User: What chemical problem does this site on FliS, a flagellar export chaperone from Oscillospiraceae, pose for a nanobody?

Target: MNPYQKYMQQSVTTMTPGQLLIALYDKAITEINKAIIFIEEKDIPRAHNSIMRVSDIVDALDAHLKVKYEISDNLAALYQYFRERLVQANVKKDPEILKEILPMITDLRDAFFEANKLVK

Starting nanobody: QVQLVESGGGLVQAGGSLRLSCAASGNIRILSRMGWYRQTPGSQRELVATILVIGKHFAGNTNYVDSVKGRFTISGDNAKNTVYLQMSSLKPEDTAVYYCNLISFGLFGSDEEDYWGQGTQVTVSS

Predicted complex (target, then binder):
Amino acid sequence: MNPYQKYMQQSVTTMTPGQLLIALYDKAITEINKAIIFIEEKDIPRAHNSIMRVSDIVDALDAHLKVKYEISDNLAALYQYFRERLVQANVKKDPEILKEILPMITDLRDAFFEANKLVK
Amino acid sequence: QVQLVESGGGLVQAGGSLRLSCAASGNIRILSRMGWYRQTPGSQRELVATILVIGKHFAGNTNYVDSVKGRFTISGDNAKNTVYLQMSSLKPEDTAVYYCNLISFGLFGSDEEDYWGQGTQVTVSS
């Protein structure tokens, strides 16, 4: 179990499940942007670590949604696409792959943020 | 309300190539699947190819019916919100009306909205 999955399962935070979901998406976005910078600076170890953090966050989001909510097959397929692109970005150190998925992850974050407002 | 505008059909010789286009507009939910189905007289519509869409971004999640694998490619243009079907090595059995389809999904559950274009004729002569 990766550290983000443990974080999602722990009841030590004051965040609601919806707030925690958004916080993980925001962390993923931050780490993608860092990875792009590290690749451009040729800081391969830090790029690797940031990409791995994004991958761990995607795994935690997928696992949490399956436990907490019935997730659609299409959303599960999209998380699998992200995993595959992250592996390729890390192997190739290709910032363009990260720039491709960043707006997709951002759109998902925004959609969940709006959905959480409706649940209040 | 979603509108689908198709183009690119026509008559082509066997072995030839053709590209279909479908531009989507309207209120599309965050997740959708766009694609192409085809139909011959007396038959049900058959899936040809689909691609997953998030927001206005075409993801690499594609599916094809076995009979078109290696010959047809589905792709998209994010800026134009347009899906393409590149058809190569066309055979007379590919002759059909091709329909653009969009299925719009919610984030959870099975809440789906299904939209179709008017169809475009593809005729492959021998």

Advisor: The binder must cover greasy helical side chains, including the target's L75, L78, M104 and F112, while accommodating polar neighbors such as N74 and D107. Burying a polar group without a partner is costly. All structures and outcomes here are model predictions, and experiments might disagree. Numbering is sequential along each chain, with no antibody scheme.

User: The first trial is I103K, at a CDR3 position with no steady target contact. Is it predicted to bind less well than the starting design?

Advisor: No, better, so it becomes the parent, the best design so far. Lysine makes no steady contact either, leaving the gain unexplained.

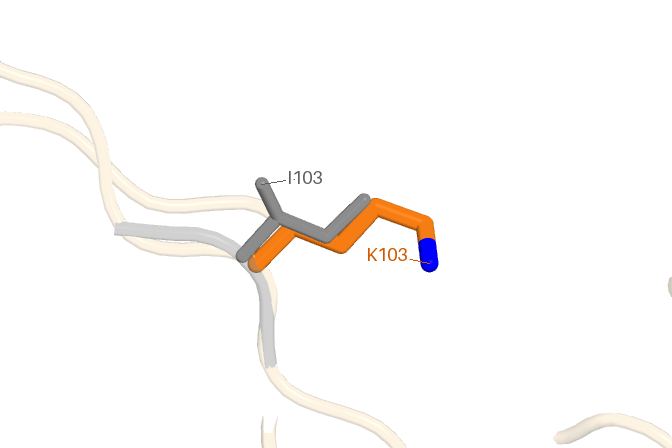
I103K has no target residue near enough to draw; close-ups show old side chains gray, new ones orange and target residues blue. These views use one predicted model apiece and draw its polar contacts as dashes; some don't hold up in repeat predictions, and the text doesn't count them.

User: Next come R33S and K56V. In CDR1, R33 hydrogen-bonds to the target's N74; in CDR2, K56 grazes its D107. Would you keep or drop this variant?

Advisor: Drop it; predicted binding suffers badly, and no reliable pose emerges. Serine may be too short to reach N74, though K56V could also contribute.

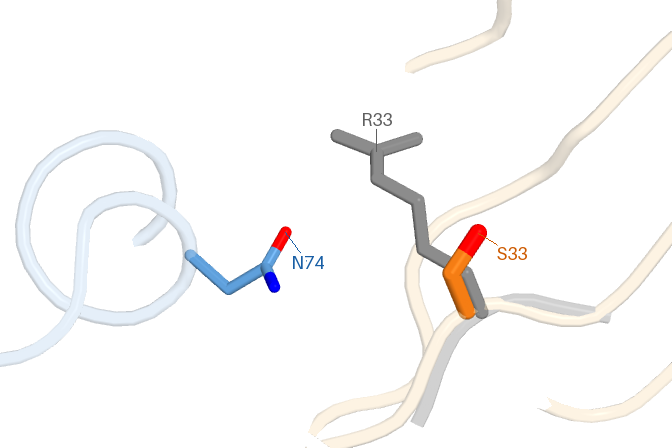
R33S near the target's N74, overlaid on the parent's pose.

User: Consider G55K, H57I, F105L and L107F. G55 skims the target's D107, while H57 hydrogen-bonds to it and touches P103 and M104. In CDR3, F105 meets the target's N74, and L107 its A111 and F112. Do these substitutions compromise predicted binding?

Advisor: Yes, severely, leaving the binder's placement uncertain. Isoleucine cannot make histidine's hydrogen bond, and phenylalanine may crowd the target's A111, but no single cause is isolated.

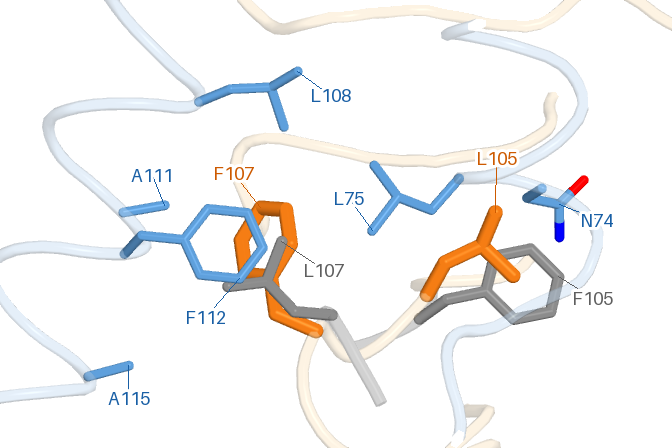
L107F and F105L on the parent's pose, near the target's N74, A111 and F112.

User: What about L52V, F58L, L107F and F108L? In CDR2, L52 rests on the target's N74 and L78, and F58 brushes its M104. L107 covers the target's A111 and F112, and F108 its Y69, I71 and F112. Is weaker binding expected?

Advisor: Yes, much weaker, with no dependable pose. All four remain hydrophobic, which suggests that shape matters too.

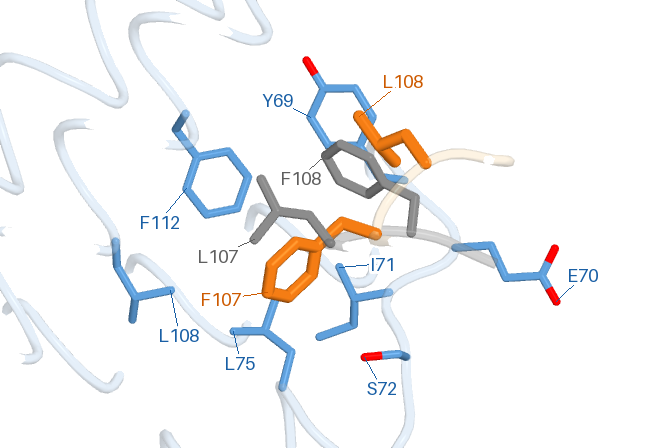
L107F and F108L on the parent's pose, near the target's Y69, I71 and F112.

User: Now L31T, I54L, L107G and F108Y. L31 contacts the target's N74 and L75, and I54 its L78, M104 and L108. The binder's L107 and F108 flank the target's F112. Keep or drop?

Advisor: Drop it; modelled binding falls sharply and no trustworthy pose remains. Threonine and glycine remove nonpolar surface, a plausible cause, although the four effects cannot be separated.

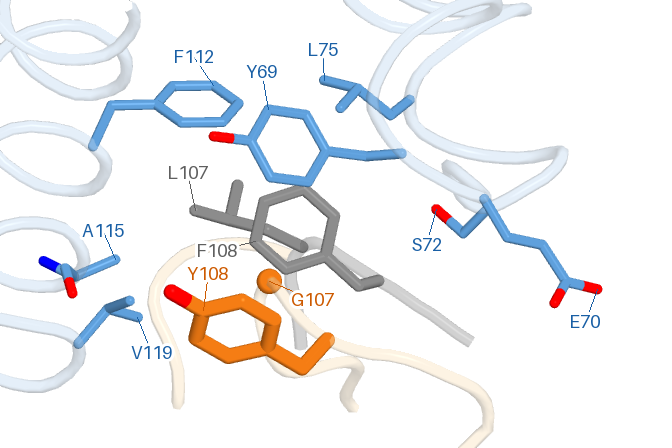
F108Y and L107G on the parent's pose, near the target's Y69, L75 and F112.

User: Take I30V, I54V, F108Y and E113D. I30 touches the target's D107 and A111, I54 its L78, M104 and L108, and F108 its Y69, I71 and F112. E113 has no steady partner. Is predicted binding compromised?

Advisor: No, it improves greatly, making this the parent. V30 adds the target's L108, and V54 retains isoleucine's contacts. Y108 leaves the target's I71 but keeps Y69 and F112 and hydrogen-bonds to N116. D113 stays unengaged, and the binder's H57 loses its hydrogen bond. The new hydroxyl and smaller valines may fit better, but the credit is shared. Evidently F108Y was not inherently harmful in the previous trial.

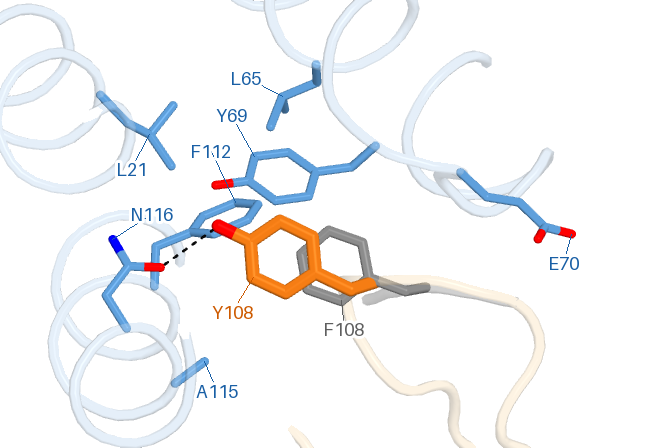
F108Y among the target's Y69, F112 and N116.

User: Then A59R and Y108E. A59 sits against the target's Y81, and Y108 engages its Y69, F112 and N116. Is this predicted to bind less well?

Advisor: Yes, far less well. Neither new residue holds a steady contact. CDR2 regains hydrogen bonding to the target's D107 but loses packing against L78 and M104. Charged side chains probably suit these aromatic surfaces poorly.

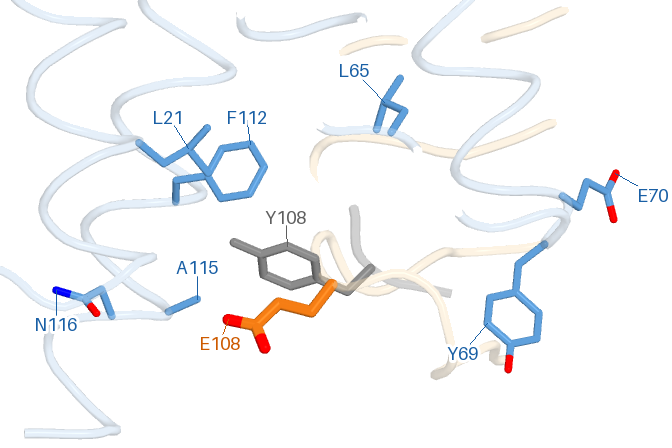
Y108E near the target's Y69, F112 and N116.

User: L31D and L107P replace leucines that touch the target's N74 and L75, and its A111 and F112, respectively. Keep or drop?

Advisor: Drop them; computed binding is far worse, without a credible pose. Aspartate brings charge beside the target's L75, and proline may distort CDR3. Either could be responsible.

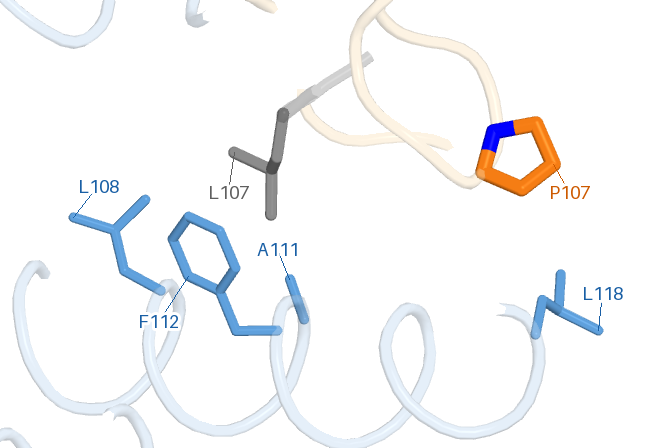
L107P on the parent's pose, near the target's L108, A111 and F112.

User: S110N and E112V change two CDR3 residues without steady contacts. Do they compromise predicted binding?

Advisor: No, they improve it and join the parent. Both touch the target's loop residue E70, and N110 hydrogen-bonds to its backbone. The binder's L31 and F105 gain contact with the target's I71, and F105 also reaches E70. Removing the binder's glutamate may additionally ease repulsion from E70.

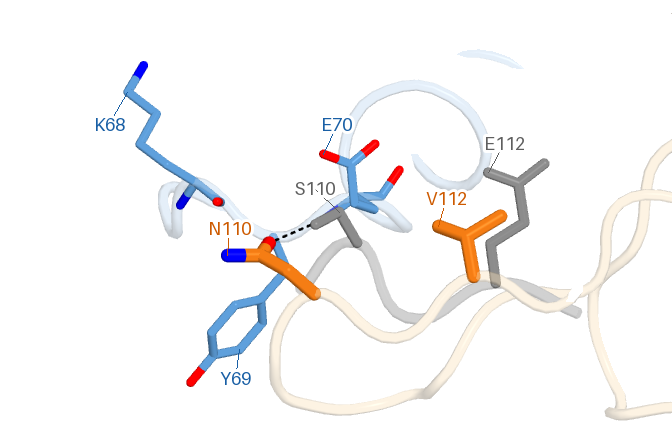
S110N and E112V beside the target's K68, Y69 and E70.

User: How about L52R and F58V? L52 lies against the target's N74 and L78, while F58 skims its M104. Is weaker binding expected?

Advisor: Yes, weaker. R52 only grazes the target's A77 and L78, and V58 its E100 and M104. CDR3 gains backbone hydrogen bonds, but the binder's R33 loses its bond to the target's N74. Arginine is probably a poor cover for L78, though it is not tested alone.

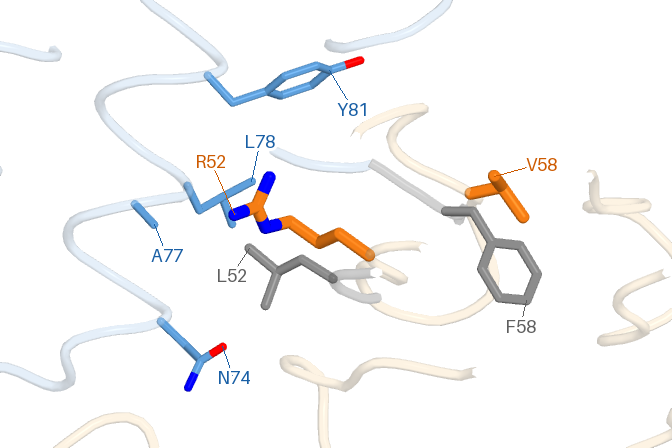
L52R and F58V, with the target's N74, A77, L78 and Y81.

User: V54F changes just the valine nestled against the target's L78, M104 and L108. Keep or drop?

Advisor: Drop it; predicted binding suffers greatly. Phenylalanine keeps those partners and adds the target's D107, but the binder's V30 loses D107 and L108, and its L31 loses I71. The ring probably needs too much room and displaces CDR1.

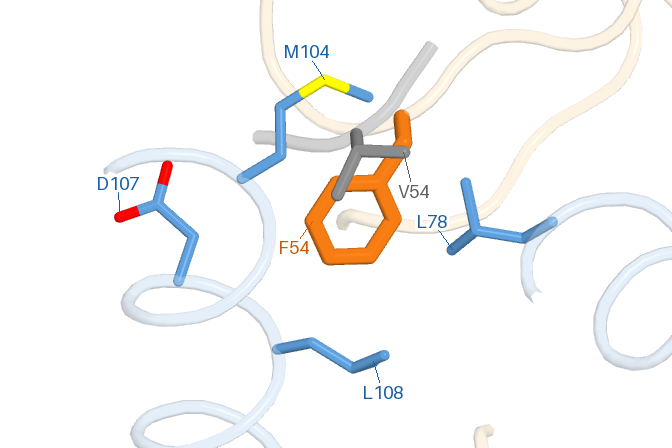
V54F among the target's L78, M104, D107 and L108.

User: Next, F105N and N110Y. F105 spans the target's E70, I71 and N74, and N110 bonds to its E70 backbone. Is modelled binding compromised?

Advisor: Yes, so the parent stays. N105 touches the target's S72 and hydrogen-bonds to N74, while Y110 contacts and hydrogen-bonds to E70. Those bonds apparently cannot replace the ring's packing and the backbone bond, and the binder's N61 also loses its bond to the target's A77.

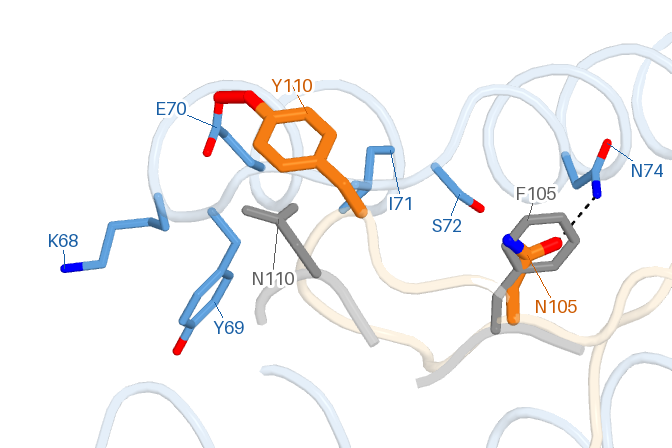
F105N and N110Y along the target's E70, I71, S72 and N74.

User: Consider V30R and G109Y. V30 meets the target's D107, L108 and A111; G109 lightly touches its Y69 and E70. Is this predicted to bind less well?

Advisor: Yes, less well. R30 forms a salt bridge with the target's D107 and keeps A111 but loses L108. Y109 finds no steady partner, and the binder's N110 loses its backbone bond to the target's E70. Those losses may outweigh an exposed salt bridge.

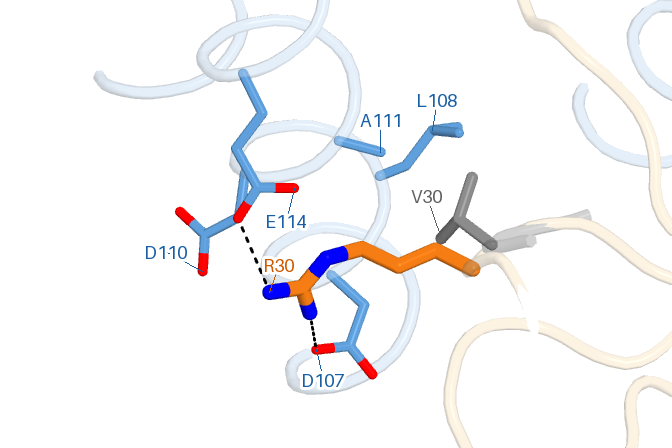
V30R near the target's D107, L108 and A111.

User: Now I28Y and G109S. In CDR1, I28 has no steady contact, and G109 brushes the target's Y69 and E70. Keep or drop?

Advisor: Keep them in the parent; predicted binding improves. Y28 stays unengaged and S109 still only brushes that loop, but the binder's L107 gains the target's A115, and Y108 now packs against N116. Serine might steady CDR3, though the substitutions' own contacts don't explain the gain.

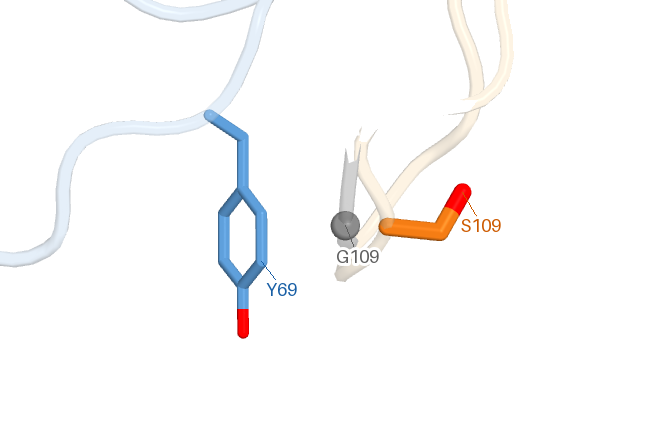
G109S near the target's Y69.

User: L52D alone replaces the leucine against the target's N74 and L78. Does it compromise predicted binding?

Advisor: Yes, so it is left out. Aspartate makes no steady contact, and the binder's N61 loses its bond to the target's A77, although CDR2 gains bonds to D107 and Y81. As with arginine, a charged group seems unable to replace leucine's nonpolar cover.

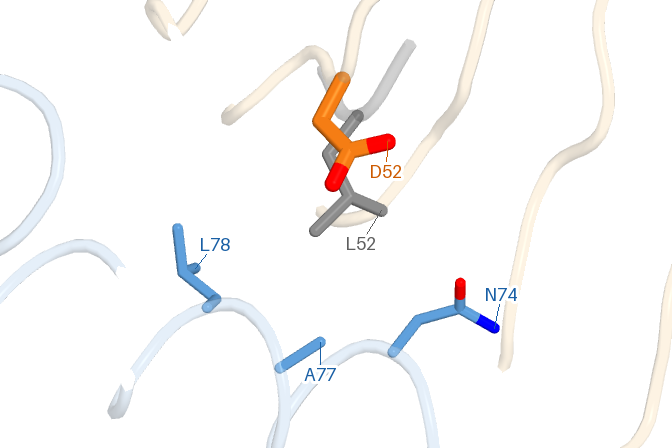
L52D near the target's N74, A77 and L78.

User: Take R33V, L52M, Y108V and N110S. R33 bonds to the target's N74, and L52 touches N74 and L78. Y108 now lies along the target's F112, A115, N116 and V119, and N110 along Y69 and E70. Is weaker binding expected?

Advisor: Yes, much weaker. M52 preserves leucine's contacts, but V33 merely grazes the target's N74, V108 barely reaches its A115, and S110 disengages. Losing three hydrogen bonds and the aromatic packing together is the likely cause.

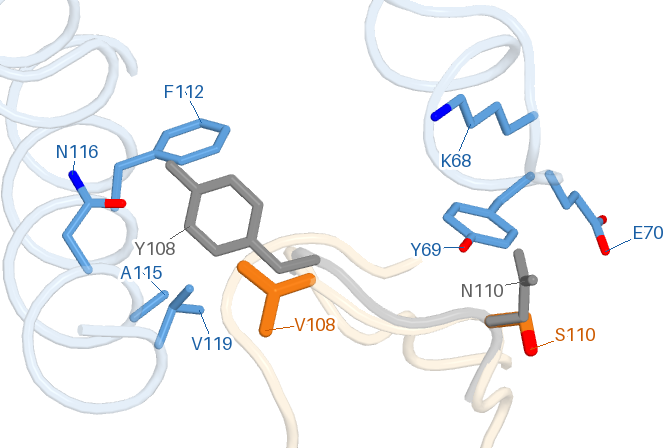
Y108V and N110S, with the target's Y69, E70, F112 and N116.

User: Which design comes out best, and what does this target want?

Advisor: The best carries I28Y, I30V, I54V, I103K, F108Y, G109S, S110N, E112V and E113D. It has a confidently modelled interface and far better predicted binding than the start.

Final nanobody: QVQLVESGGGLVQAGGSLRLSCAASGNYRVLSRMGWYRQTPGSQRELVATILVVGKHFAGNTNYVDSVKGRFTISGDNAKNTVYLQMSSLKPEDTAVYYCNLKSFGLYSNDVDDYWGQGTQVTVSS

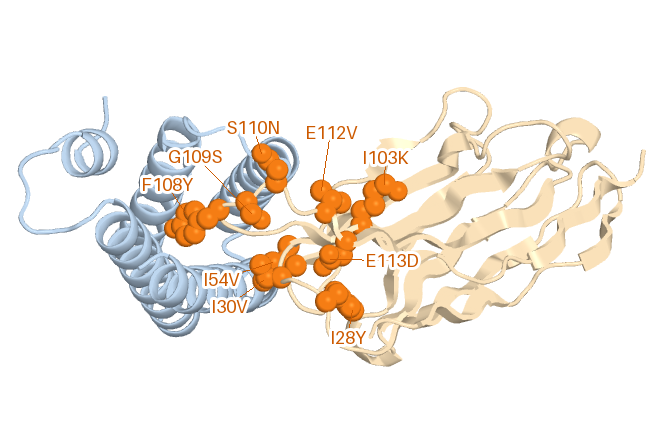
The final complex, with the target pale blue, the binder pale orange and changed side chains as orange spheres.

The predictions favor compact hydrophobic side chains against the target's helices: valines at binder positions 30 and 54, leucines at 31, 52 and 107, and alanine at 59. Every variant altering L107 loses its pose, though always alongside other substitutions. Rings suit binder positions 105, over the target's I71, and 108, where tyrosine covers F112 and bonds to N116. The favored polar links run from the binder's R33 to the target's N74, and from N61 and N110 to the backbones of A77 and E70.

The clearest things to avoid, each tested alone, are a bulky ring at binder position 54 and an acid at 52. More broadly, the predictions disfavor trading fitted nonpolar packing for a new hydrogen bond or salt bridge.